# Redesigning a minibinder for a YbaK domain protein

The target was a YbaK/aminoacyl-tRNA synthetase-associated domain-containing protein from Actinomycetes.

Target sequence: METQNNTYRKLIQLLKYHRARYRIIDHEPEGVTAIASELRGHALAAAAKSIVVAVKQKSAAPAHVLAVVSGVDRVDFESIRRMYGGTRAYFAPVTTAEDLAGSVSGTVLPFTFTDQMELIVDHNLLTHEEIFFNAARLDRSLALDTVDYQKIANPRIESIAQSG

Starting binder: SNEEKALLKKRKKEWRKKQAERARLKARLKITRAEYLAARASGAANLADVKEEFEDVRNEVYSAKLWLKVFPPQ

Structure prediction before any mutation:
Amino acid sequence: METQNNTYRKLIQLLKYHRARYRIIDHEPEGVTAIASELRGHALAAAAKSIVVAVKQKSAAPAHVLAVVSGVDRVDFESIRRMYGGTRAYFAPVTTAEDLAGSVSGTVLPFTFTDQMELIVDHNLLTHEEIFFNAARLDRSLALDTVDYQKIANPRIESIAQSG
Amino acid sequence: SNEEKALLKKRKKEWRKKQAERARLKARLKITRAEYLAARASGAANLADVKEEFEDVRNEVYSAKLWLKVFPPQ
């Protein structure tokens, strides 16, 4: 509870500092991307689906990636594995994912506030004028200008989605 | 549309493949757990390697389960 409130506040402070173009969308609690997109009134393709991925490395602790793809896509775990030269890539265990993200499943931001995971965003998501996501809360989402997102979050941009 | 039907069919096939993968991983988990418990009980020299393999397989089983939940065919 306190951690989720802190993560939301960090996001809003960051966006205000950069004078980002965003809209707040309040809705009934929902963490499933497709259902939340219906509640918010936009195409699922414009939803940012954020997944914490662990990459097993032979001689080191796992690396972690905040993988962000369009709501209509699936994360390509093999692509992420290859980028890190790892032996396996998989969903991070739930407690690890929530600790790194600072929020619960379904509310993970497409932003990192830790150097313990790398933000990687699929290029197809960035073709939309706005991206939509739950803002570290189940009952509040943002529509964020995509140009402002790229400038502020400064993600590594790759092809990490399975084409459908 | 025909494109939507083709995508659904492809995703159902991928979903079934992931189910089969999860089943194989669960079987491997039973084996690696047994090997780990035996190595721990005997103080085997390879305990660390056996423990790591058991933990890796457990993580893969969890990930396959979550994949099936997060990426349904539709």

All structures and binding changes here were computed by a model, not measured.

Step 1. Three binder swaps came together: arginine 28 to aspartate, glutamate 60 to tryptophan and tryptophan 67 to glutamine. In silico, affinity fell far below that of the starting design, which remained the incumbent. Glu60 had formed a salt bridge with target Arg88, and Trp67 had rested against target Arg74, Phe77 and Phe91, while Arg28 had no lasting contact. The variant could not be placed reliably, and no single swap could be blamed.

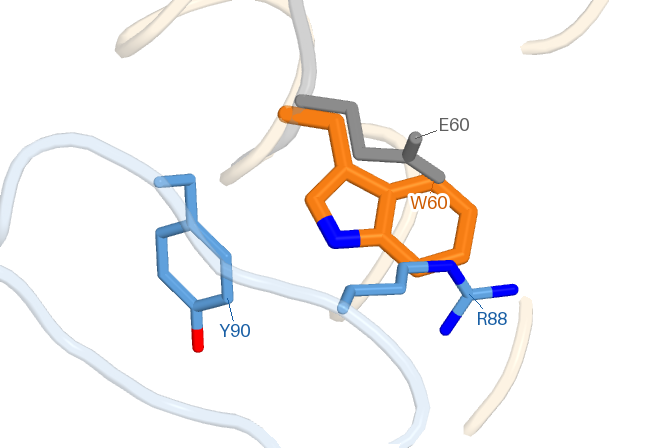
Glutamate 60 to tryptophan, overlaid on the incumbent's pose, with the old side chain gray, the new one orange and target Arg88 and Tyr90 blue. These views use one predicted model apiece and draw its polar contacts as dashes; the text follows the consensus of the predictions, so the two can differ.

Step 2. Swapping arginine 11 to glycine and serine 63 to aspartate made the binder, according to the prediction, much worse at holding the target. Both original residues had hydrogen-bonded to the target's backbone, Arg11 at Val72 and Ser63 at Phe91. No dependable complex emerged, perhaps because glycine has no side chain to offer and charged aspartate cannot donate a hydrogen bond as serine does.

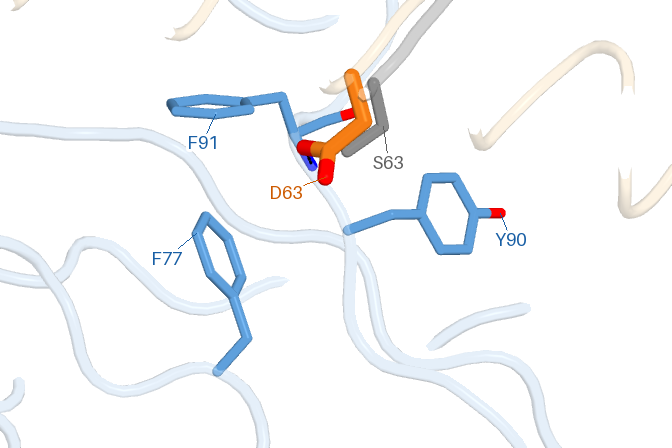
Serine 63 to aspartate, beside target Phe77, Tyr90 and Phe91.

Step 3. The predicted effect of swapping leucine 66 to valine was roughly neutral, and the incumbent stayed. Both side chains leaned on target Phe91, suggesting that a smaller hydrophobic group served about as well.

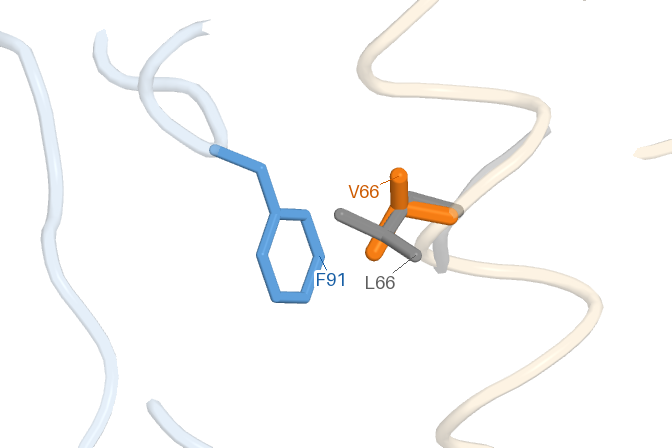
Leucine 66 to valine, next to target Phe91.

Step 4. With serine 63 to methionine alone, computed affinity decreased sharply. Ser63 had nestled against target Tyr90 and Phe91 while bonding to that strand's backbone. The model found no convincing placement for the variant. Methionine lacks the hydroxyl and was probably too long for such a close approach.

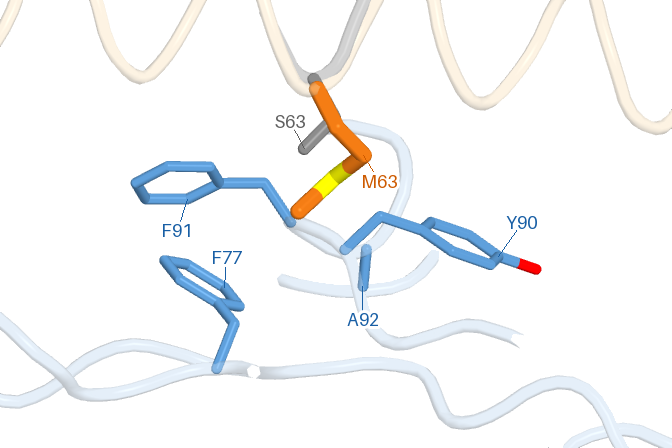
Serine 63 to methionine, overlaid on the incumbent's pose near target Tyr90, Phe91 and Ala92.

Step 5. This variant combined arginine 11 to lysine, glutamate 14 to aspartate and glutamate 60 to valine. Its interface was predicted to bind far worse. Arg11 had bonded to the backbone of target Val72, while Glu14 and Glu60 had paired with target Arg74 and Arg88. The new geometry was uncertain, but shorter reach at 11 and 14, or the lost charge at 60, could have mattered.

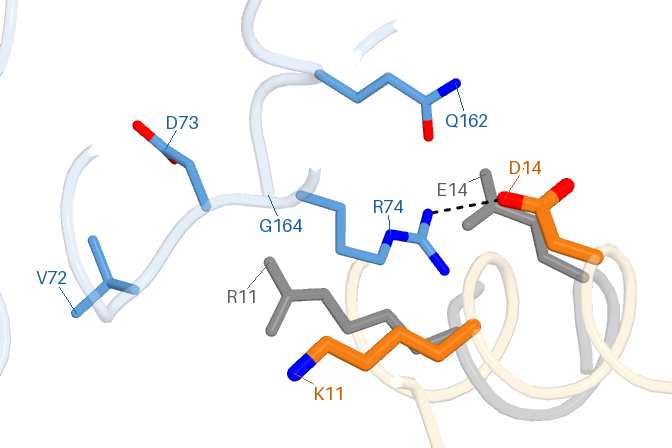
Arginine 11 to lysine and glutamate 14 to aspartate, near target Val72, Asp73 and Arg74.

Step 6. For phenylalanine 71 to tyrosine, the model's binding call was a gain, and this variant became the incumbent. The ring stayed against target Arg74 and Phe91, giving up contact with target Ile51 and its own backbone's hydrogen bond to Arg74. Its new hydroxyl bonded to the backbone of target Val75, a plausible source of the gain. Elsewhere, binder Arg11 switched its hydrogen bond from target Val72 to Gly164, and binder Glu14 lost its salt bridge.

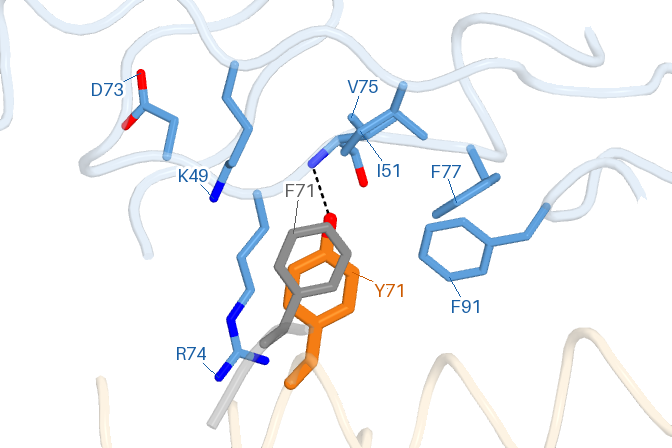
Phenylalanine 71 to tyrosine, among target Ile51, Arg74, Val75 and Phe91.

Step 7. With aspartate 56 to serine and glutamate 60 to tryptophan, affinity in silico declined steeply relative to the incumbent. The two acids had formed salt bridges with target Lys56 and Arg88, respectively. No trustworthy arrangement was found, possibly because this positive patch had lost both partners or because tryptophan crowded it.

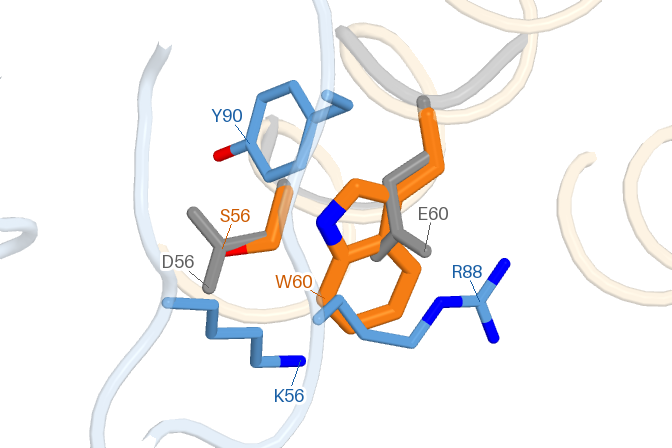
Aspartate 56 to serine and glutamate 60 to tryptophan, overlaid on the incumbent's pose by target Lys56, Arg88 and Tyr90.

Step 8. The swaps were glutamate 14 to tyrosine, leucine 25 to glutamate and serine 63 to valine. The prediction gave this binder a much poorer hold on the target, with no clear docking position. In the incumbent, Glu14 only grazed the target and Leu25 had no regular partner there. That made the loss of Ser63's hydroxyl the likeliest cause, consistent with step 4.

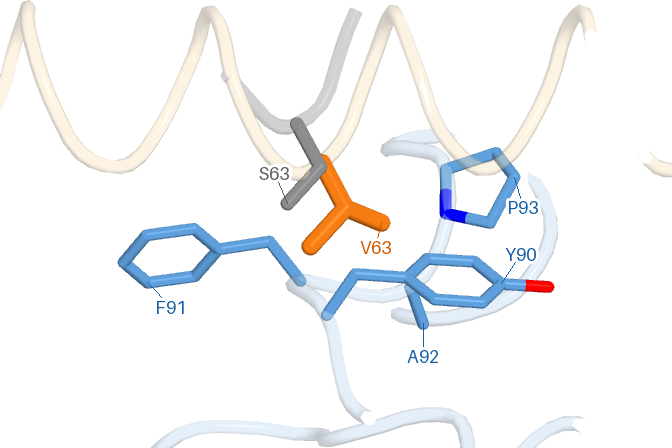
Serine 63 to valine, overlaid on the incumbent's pose beside target Tyr90 and Phe91.

Step 9. The modelled effect of glutamate 14 to arginine plus aspartate 56 to asparagine was a large reduction in binding. Asp56 had paired with target Lys56, and Glu14 had lain near target Arg74. The new contacts could not be established, but both swaps made the binder more positive, which probably suited those neighbors poorly.

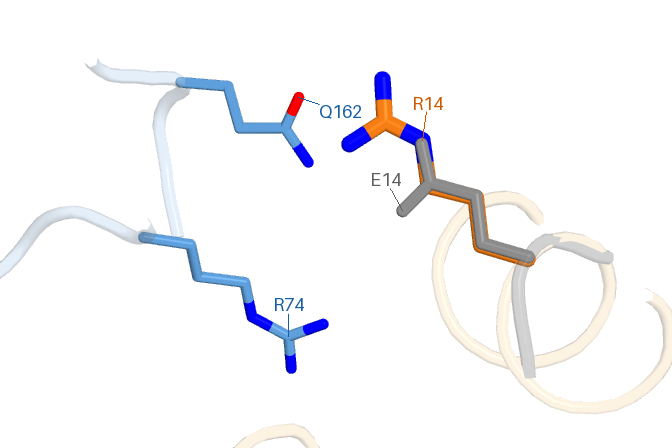
Glutamate 14 to arginine, overlaid on the incumbent's pose near target Arg74 and Gln162.

Step 10. With leucine 7 to phenylalanine and asparagine 59 to aspartate, predicted affinity increased, and both swaps joined the incumbent. Leu7 had brushed target Ser163, whereas Phe7 made no consistent contact, and residue 59 touched target Pro93 before and after. Binder Val70 picked up contact with target Phe91, but these small shifts did not clearly explain the gain.

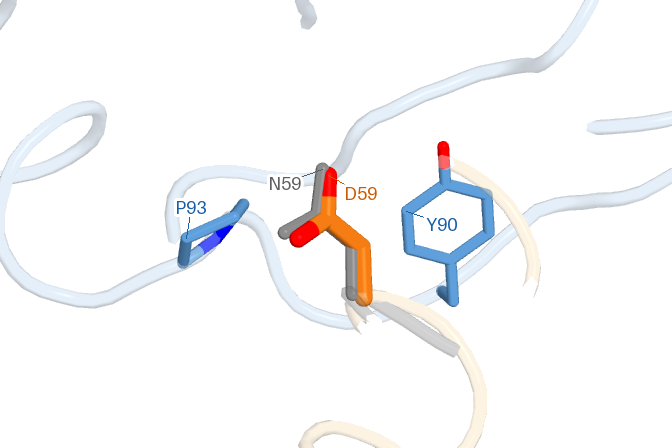
Asparagine 59 to aspartate, with target Tyr90 and Pro93.

Step 11. After leucine 66 to isoleucine and tryptophan 67 to valine, the interface was expected to bind far worse. Leu66 had touched target Phe91, and Trp67 had covered both that ring and target Phe77. The variant had no reliable placement. Since position 66 had tolerated valine, losing the broad tryptophan ring seemed the more likely problem.

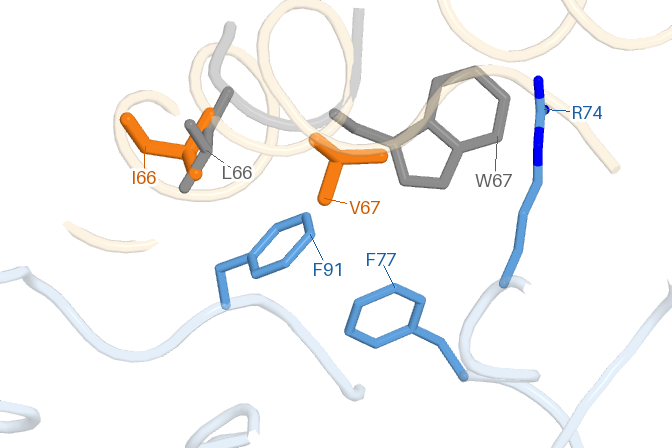
Leucine 66 to isoleucine and tryptophan 67 to valine, overlaid on the incumbent's pose by target Arg74, Phe77 and Phe91.

Step 12. This step changed glutamate 60 to aspartate, leucine 66 to methionine and tyrosine 71 back to phenylalanine. The computed call was a gain in binding, so all three were carried forward. Asp60 kept the salt bridge to target Arg88, and Met66 stayed on target Phe91. Phe71 settled among target Ile51, Arg74, Val75, Phe77 and Phe91, while binder Arg11 and Glu14 recovered their original bonds. Tyrosine had won when tested alone, so the credit could not simply go to phenylalanine.

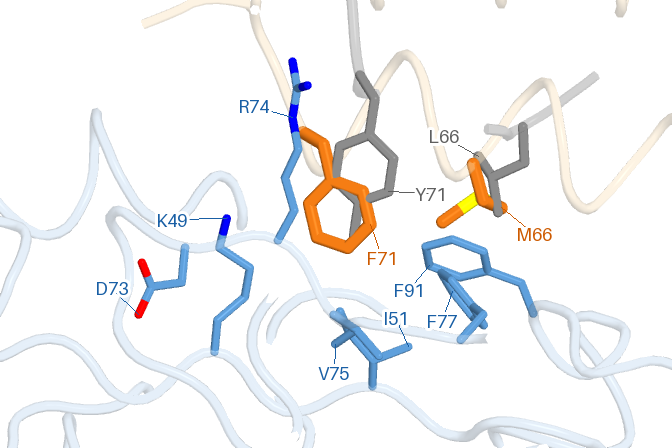
Tyrosine 71 to phenylalanine and leucine 66 to methionine, among target Ile51, Arg74, Val75, Phe77 and Phe91.

Step 13. Swapping phenylalanine 71 to glutamate dropped affinity in silico far below the incumbent's. Glu71 formed salt bridges with target Lys49 and Arg74 but lost the ring's packing against target Ile51, Val75, Phe77 and Phe91. The new charge pairs apparently could not make up for uncovering that hydrophobic surface.

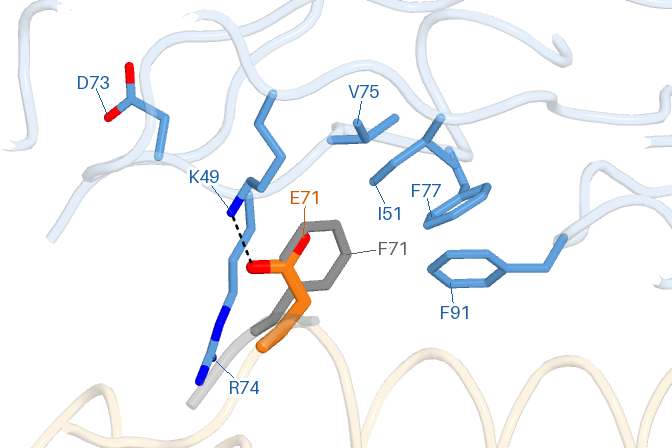
Phenylalanine 71 to glutamate, with target Lys49, Ile51, Arg74 and Phe91.

Step 14. Changing arginine 11 to tyrosine was predicted to leave the binder much worse at holding the target. Arg11 had bonded to the backbone of target Val72 and lain against target Arg74 despite their like charges. Tyr11 instead touched and hydrogen-bonded to Gly164 at the target's chain end, perhaps a less useful anchor for a tyrosine, although arginine had bonded there in step 6.

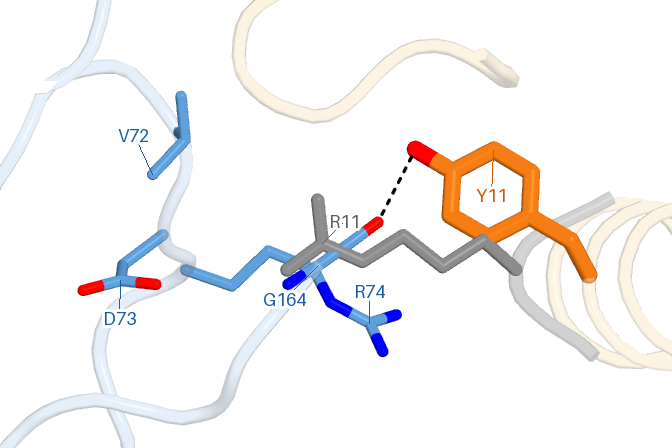
Arginine 11 to tyrosine, near target Val72, Arg74 and Gly164.

Step 15. Serine 63 to isoleucine came with methionine 66 to tryptophan and tryptophan 67 to glutamate. Judged against the incumbent, the predicted effect was a steep reduction in binding, and the complex was left ill-defined. All three original residues had touched target Phe91, so added bulk and charge may have spoiled the fit around that ring.

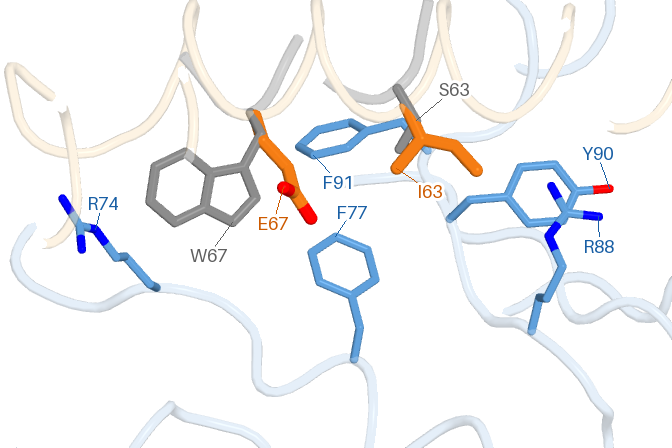
Serine 63 to isoleucine and tryptophan 67 to glutamate, overlaid on the incumbent's pose near target Arg74, Tyr90 and Phe91.

Step 16. With alanine 27 to glutamate, serine 63 to asparagine and methionine 66 to leucine, modelled affinity decreased greatly, and no credible placement emerged. Ala27 had made no stable contact, and leucine had served at 66 before. Suspicion again fell on position 63, where even polar asparagine may have been too large.

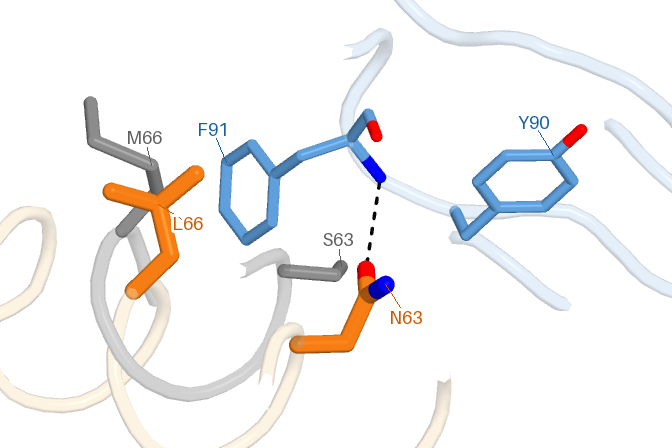
Serine 63 to asparagine and methionine 66 to leucine, beside target Tyr90 and Phe91.

Step 17. The swaps were lysine 12 to glutamine, valine 70 to tyrosine and phenylalanine 71 to proline. This interface was computed to bind much worse. Residue 12 made no persistent contact either way. Tyr70 lost valine's packing against target Ile51 and Phe91, and Pro71 merely skimmed target Arg74, which also lost its contacts with binder Arg11 and Glu14. Vacating the hydrophobic patch probably contributed, as in step 13.

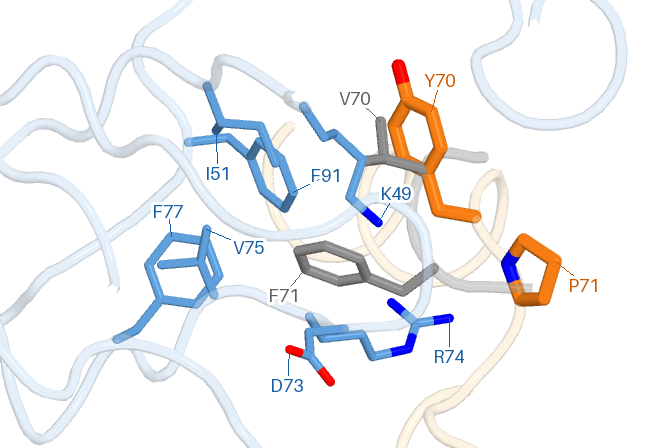
Valine 70 to tyrosine and phenylalanine 71 to proline, among target Lys49, Ile51, Arg74 and Phe91.

The best design was the incumbent from step 12, with a confidently modelled interface and far better predicted binding than the start. It carried leucine 7 to phenylalanine, asparagine 59 to aspartate, glutamate 60 to aspartate and leucine 66 to methionine.

Final binder: SNEEKAFLKKRKKEWRKKQAERARLKARLKITRAEYLAARASGAANLADVKEEFEDVRDDVYSAKMWLKVFPPQ

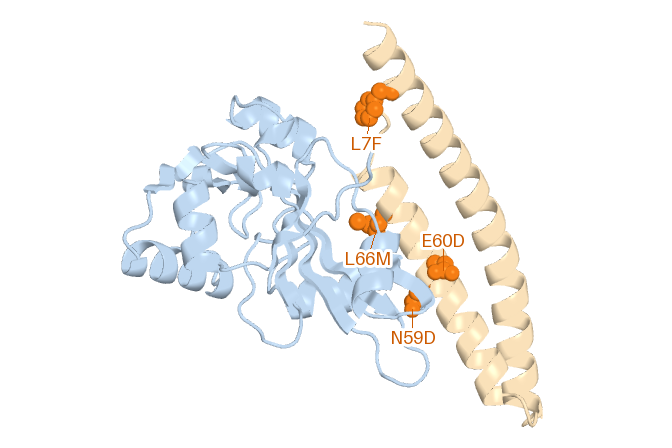
The whole final complex, with the target pale blue, the binder pale orange and side chains that differ from the start as orange spheres.

The predictions favored a binder that surrounded target Phe91 and its hydrophobic neighbors. That meant an aromatic ring at binder position 71, supported by Trp67, Val70 and a more forgiving hydrophobic residue at 66. They also favored small, hydrogen-bonding Ser63 against the target's strand and Arg11 reaching its loop at Val72. Around this core, acids at binder positions 14, 52, 56 and 60 met target Arg74, Lys56 and Arg88, though none was tested alone. The predictions argued against enlarging residue 63, putting tyrosine at 11 or trading the ring at 71 for a charge. Combined swaps also cautioned against removing Trp67 or neutralizing the acids at 56 and 60.